# Designing a minibinder against a glyoxalase-like enzyme

Our target is a bacterial enzyme related to lactoylglutathione lyase.

Here is the target sequence: MSNNNFTNIVSVLHVNDFDGAVEWYAKWLGRKPDVTPDEGIAEWQLAENAWIQVSVAPDLSLAGKSFVVCGVRDIEVQRAVCQDAGVTASETQDLGFVKLAQVCDPAGNTVMFVQEM

And here is our starting binder: SPNYEKLLAIIQKAAPFLPVEGMTELIGFLANRRFEEEIEEAGGEENYEEIAEMFAEMREEAQAEIQRVANQ

Predicted complex (target, then binder):
């Protein structure tokens, strides 16, 4: 039985240096946060009903532990955007049905870009 | 199923360079995308529960494969 009561999802990336992290994400996202709901929380809408949130970790041992997957239309376009912004993107890994590339934020979180083939 | 076989192939190819957490997130992402596509292809309202149950079983099996390759 499907009566979907959910409206969106937010993927949380805990960080230890909030201002540094926000600057890093803004570089490859190409814009300042779309929403800043509270001190130490910044959010970008990546797609309809899909957000990422950068927030200062409530316990610093939790910083840098997230692994977030973002679907992209063209993995090489996304890698180029990151590299032009000064953000190192991994080499593309071709797994047949998907291609992957990753960036690692200053706290140690992984953002994985996935192109479905 | 063809979707399950694709997930297994991805797990096996990703195991040398993704940790368990990465494979889990990747598989979750891909399974959710295929689930949405199958619901759309089926017209949205018919067979929803059957498709949802199939994908739940597929995700359980894919997670077992992730653990198997991680224990290699």

Every structure and outcome we discuss is predicted by a model, and none has been tested at the bench.

## Round 1: L18D

L18D is predicted to be highly unfavorable for binding. In the starting design, our first reference, L18 sits in a binder loop and rests against the target's L100 and M112. With aspartate there, the model cannot place the binder reliably. A charge is probably too costly to bury against those greasy side chains, so we keep leucine.

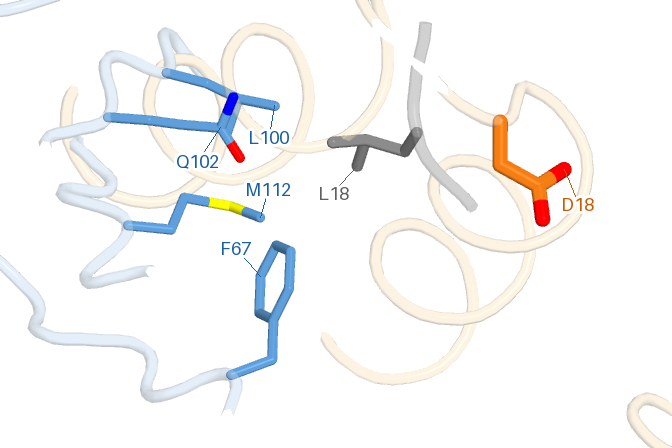
L18D is overlaid on the earlier design's pose, with the old side chain gray, the new one orange, and target residues F67, L100, Q102 and M112 blue. Only one of the repeated predictions is pictured each time, with dashes for its possible hydrogen bonds; the description keeps to bonds found in a majority of the models.

## Round 2: R34Y

Next we assess R34Y, and its predicted binding is much stronger than the reference's. In the binder's second helix, R34 has no stable contact with the target, and tyrosine only grazes the target's E116. Binder L26 also loses touch with target L100. These contacts hardly explain so large a gain, but R34Y becomes our reference.

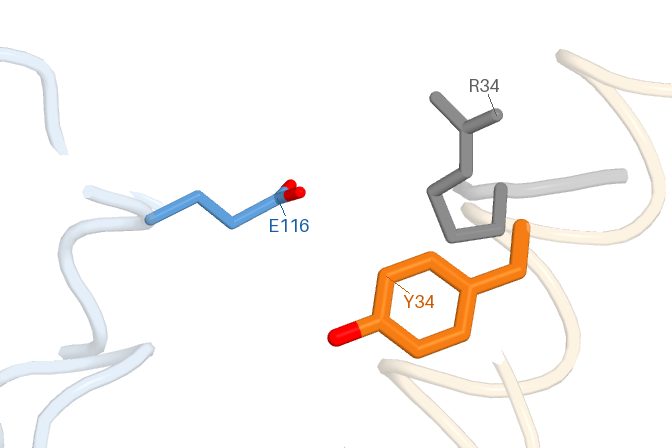
Here is R34Y beside the target's E116.

## Round 3: E25L

E25L likely makes a far poorer binder than the reference. Glutamate and leucine both lie against the target's F67 from the second helix, and binder L26 regains target L100. Since the packing survives, I suspect that the glutamate's charge or polarity contributes something leucine cannot. E25 stays.

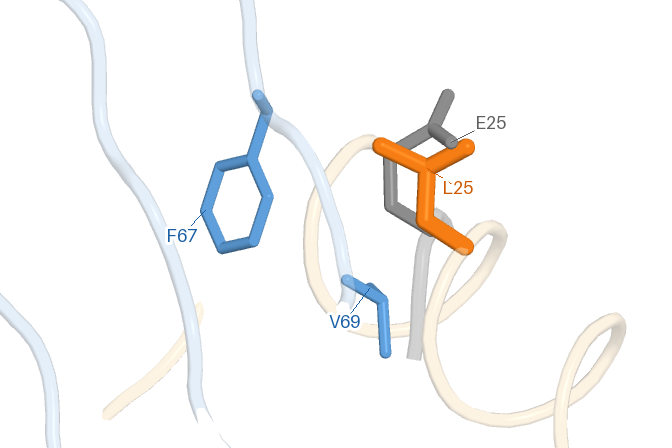
E25L appears with target residues F67 and V69.

## Round 4: Y34A

With Y34A, the modelled complex seems more loosely bound. Trimming the binder's tyrosine to alanine removes its glancing contact with the target's E116. The ring may help through that touch or by supporting the binder's own structure, and we keep it.

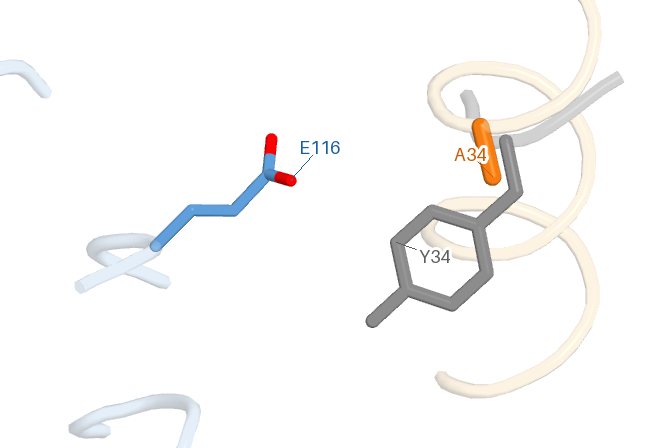
This is Y34A, drawn with the target's E116.

## Round 5: G22F

If we build in G22F, we expect a far looser partner for the target. G22, in the binder's second helix, just brushes the target's F67 and M112. Phenylalanine presses against F67 and T110, while binder L26 picks up target L100 and binder E45 reaches target M1. Added contact need not mean a better fit: the ring may be wedging into a space too small for it. We keep glycine.

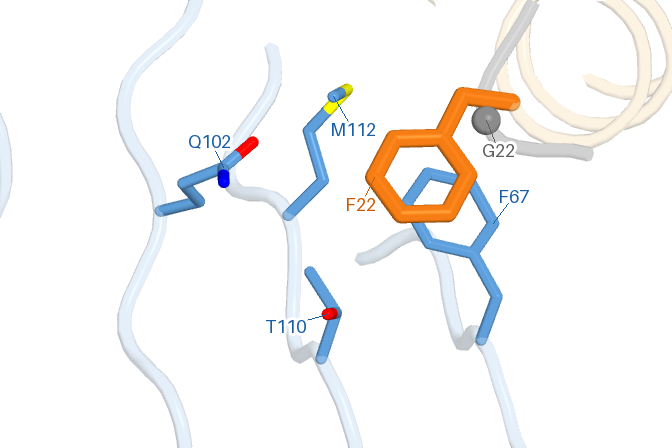
G22F is shown among target residues F67, Q102, T110 and M112.

## Round 6: G22L

For G22L, the computed effect on binding is unfavorable. Leucine engages the target's F67, T110 and M112, where glycine only skims the surface, and binder L26 again meets target L100. The penalty is milder than with phenylalanine, which would fit a smaller, more flexible side chain causing less crowding. The reference stands.

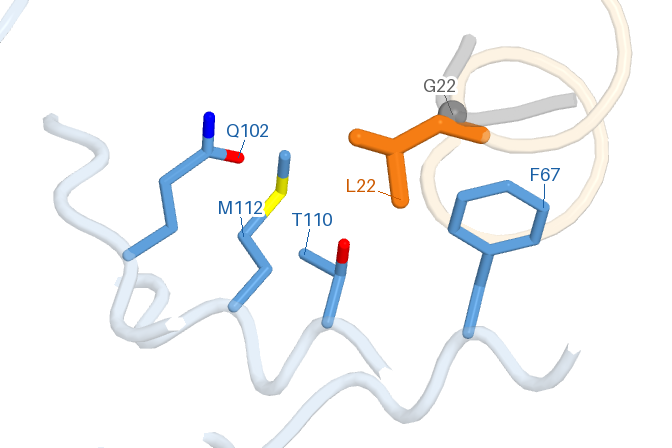
Target residues F67, Q102, T110 and M112 accompany G22L.

## Round 7: F17I

Now consider F17I, whose predicted binding is stronger than the reference's. This binder loop residue leans on the target's Q93 both before and after, so the contacts alone don't explain the gain. Perhaps a compact, branched side chain sits more comfortably beside the glutamine than a ring does. Our reference is now R34Y+F17I.

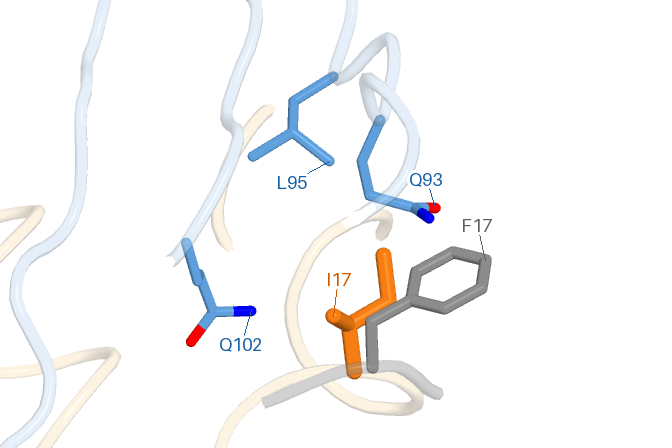
Here we see F17I with the target's Q93, L95 and Q102.

## Round 8: E21D

E21D gives a binder predicted to be on par with the reference. Early in the second helix, glutamate touches the target's F67, and so does aspartate. With the charge preserved, shortening the side chain by a carbon seems to matter little. We stay with E21.

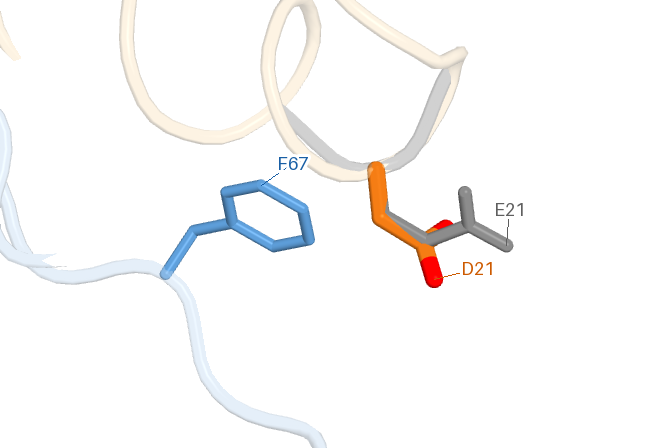
E21D is drawn next to the target's F67.

## Round 9: P19S

With P19S, the complex seems just as tightly bound in the model. The binder's loop proline lies against the target's F67, whereas serine makes no lasting contact. Apparently this particular touch on F67 is dispensable, but with nothing gained, P19 remains.

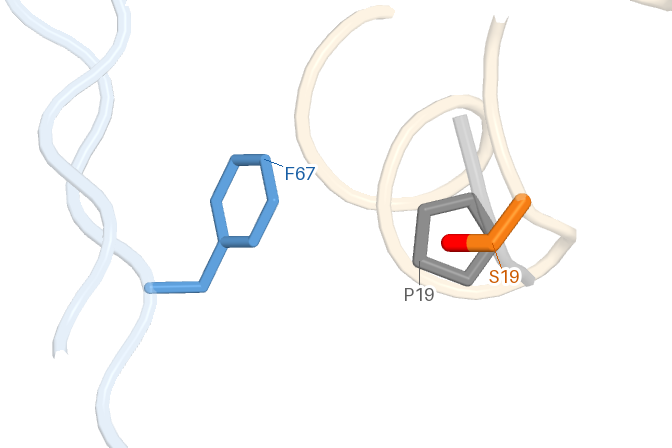
This view shows P19S and target residue F67.

## Round 10: E25N

Put E25N into the binder, and the target is predicted to find it a much looser partner. Asparagine still meets the target's F67, and binder E45 gains a hydrogen bond to target S2. A polar replacement thus fares poorly, just as greasy leucine does. Both are neutral and shorter than glutamate, which points to charge or reach, although we see no salt bridge from E25. We keep the glutamate.

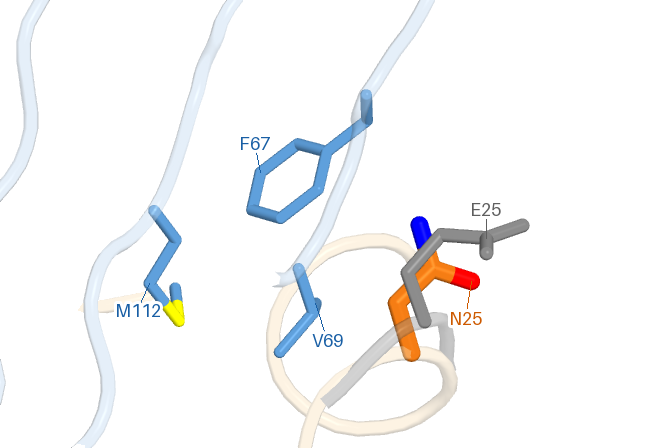
E25N appears alongside the target's F67, V69 and M112.

## Round 11: F35E

F35E comes out as favorable for predicted binding. Neither residue at this second-helix position holds a contact with the target, so the interface offers no direct explanation. Glutamate may suit the binder's own surface better, or shift its overall charge helpfully. We carry R34Y+F17I+F35E forward as the reference.

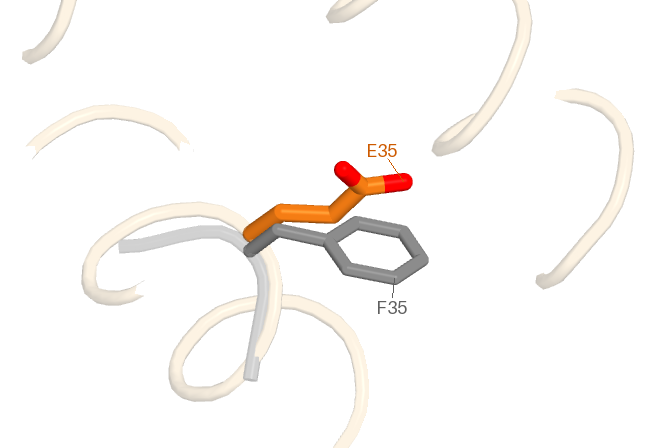
F35E is shown alone, with no target residue near enough to draw.

## Round 12: K6A

We turn to K6A, where computed binding is weaker than the reference's. K6, in the binder's first helix, lies against the target's F97. Alanine still touches that ring, but binder K13 loses target G96. Lysine's long carbon chain probably covers the ring better than a methyl group can, and its charge may also help. K6 stays.

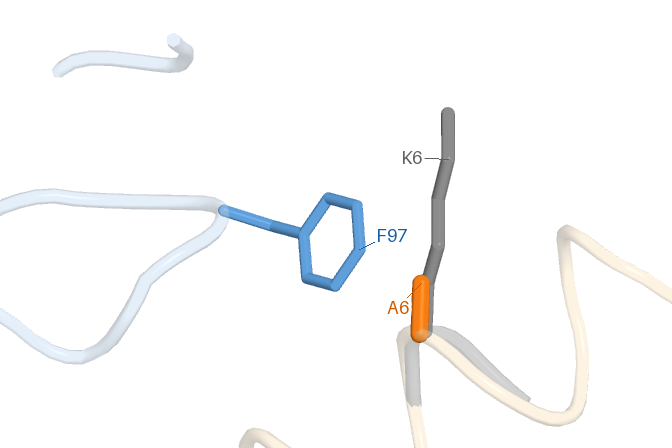
Here is K6A with the target's F97.

## Round 13: N47S

The N47S binder is expected to bind about as well as the reference. This position is in the third helix, and neither asparagine nor serine engages the target. That fits a mild polar swap away from the interface, and we leave the reference alone.

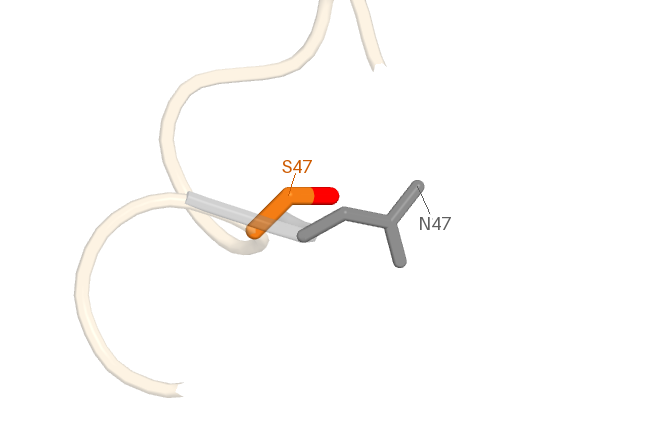
N47S appears without target residues, as none lies close enough.

## Round 14: A9E

With A9E, the predicted complex looks about as tight as before. Alanine and glutamate both contact the target's F97 from the first helix, and the acid can perhaps point toward water. Binder K13 loses target G96 here too, suggesting that this loss alone doesn't account for the K6A result. We retain A9.

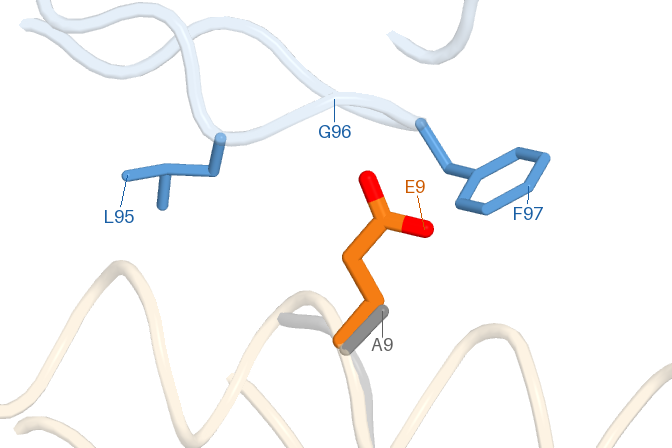
A9E is pictured with target residues L95, G96 and F97.

## Round 15: G22D

If we introduce G22D, the model gives the target a far looser partner. Aspartate rests on the target's F67 but lacks glycine's light touch on M112. Binder L26 gains target L100, while binder K13, L18 and P19 let go of target G96, L100 and F67, respectively. Extra bulk, now with a charge beside a hydrophobic patch, plausibly unseats the neighboring loop. Glycine stays.

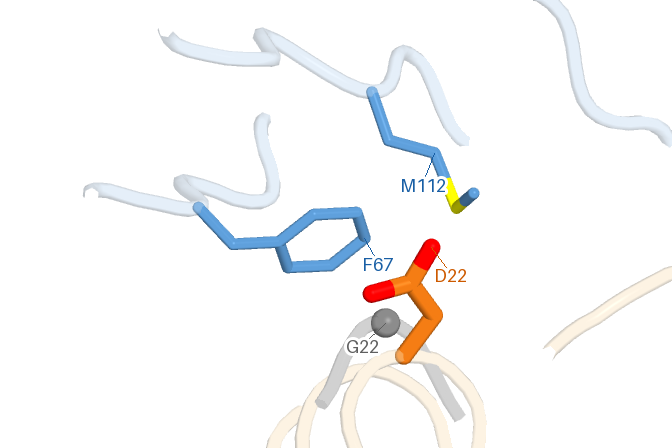
We see G22D with the target's F67 and M112.

## Round 16: L18F

The prediction for L18F is strongly unfavorable. Phenylalanine keeps leucine's contacts with the target's L100 and M112 and adds Q102, while binder L26 gains L100 and M112. But binder K13, I17 and E21 part from target G96, Q93 and F67, respectively. The larger ring seems to make room for itself at its neighbors' expense, so we keep L18.

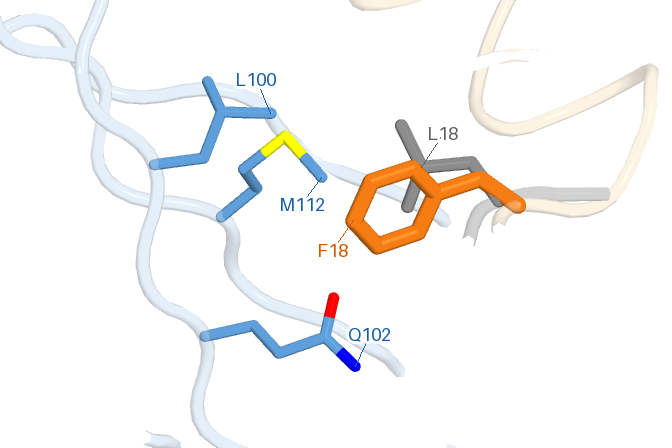
L18F is displayed with target residues L100, Q102 and M112.

## Round 17: L18H

When we assess L18H, its modelled binding is weaker than the reference's. Histidine holds on to the target's M112 and hydrogen-bonds to Q93, but gives up L100. Binder L26 gains target L100 and M112, and binder K13 loses target G96. The hydrogen bond may soften the penalty relative to aspartate or phenylalanine without replacing leucine's fit. The reference is unchanged.

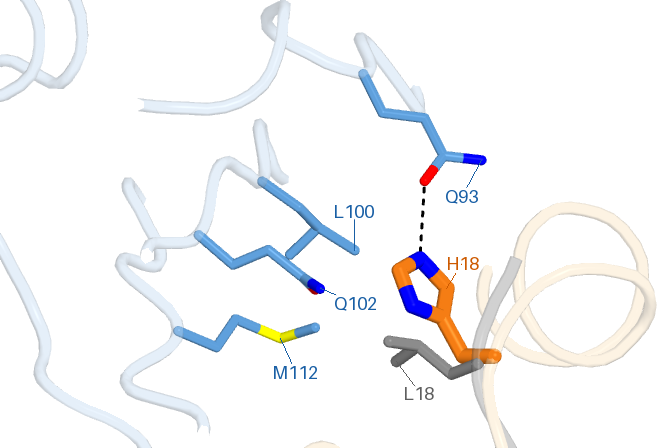
This is L18H among the target's Q93, L100, Q102 and M112.

## The final design: R34Y+F17I+F35E

The best design in this series is R34Y+F17I+F35E, predicted to bind far better than the start, with a confidently modelled interface.

Here is its sequence: SPNYEKLLAIIQKAAPILPVEGMTELIGFLANRYEEEEIEEAGGEENYEEIAEMFAEMREEAQAEIQRVANQ

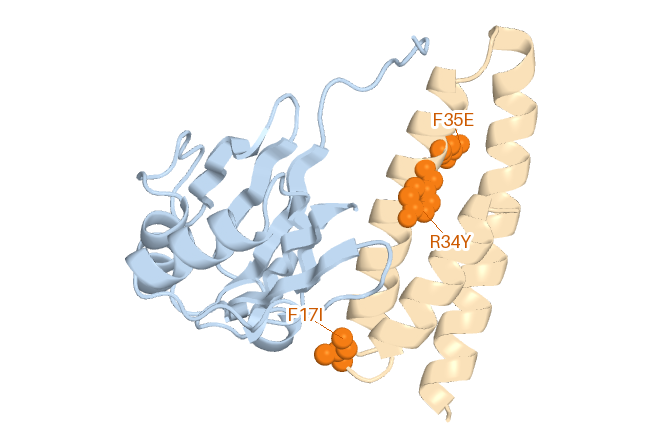
The whole final complex has the target in pale blue, the binder in pale orange, and the side chains changed by R34Y+F17I+F35E as orange spheres.

## What this target wants from a binder

The predictions favor hydrophobic side chains laid across the target's strands. Binder L18 covers target L100 and M112, binder L26 meets V114, binder F29 spans V69, G71 and V114, and binder L30 rests on V98 and E116. Binder R33 adds a salt bridge to that same E116. From the first helix, K6, A9, I10 and K13 hold the target's loop from L95 to F97. Of these binder positions, we vary only 6, 9 and 18, so the other roles rest on the modelled structure.

At the interface, the sharpest preferences are for a medium-sized aliphatic leucine at binder position 18, glycine at 22 where room appears scarce, and glutamate at 25 beside the target's F67. The predictions also favor a long lysine over alanine at 6 and isoleucine over phenylalanine at 17. Tyrosine at 34 and glutamate at 35 help despite little or no target contact, while positions 9, 19, 21 and 47 each tolerate the mutation tried.

What the predictions tell us to avoid is a charge or a ring at 18, added bulk at 22, and a neutral replacement at 25, even when the mutation brings new contacts with the target.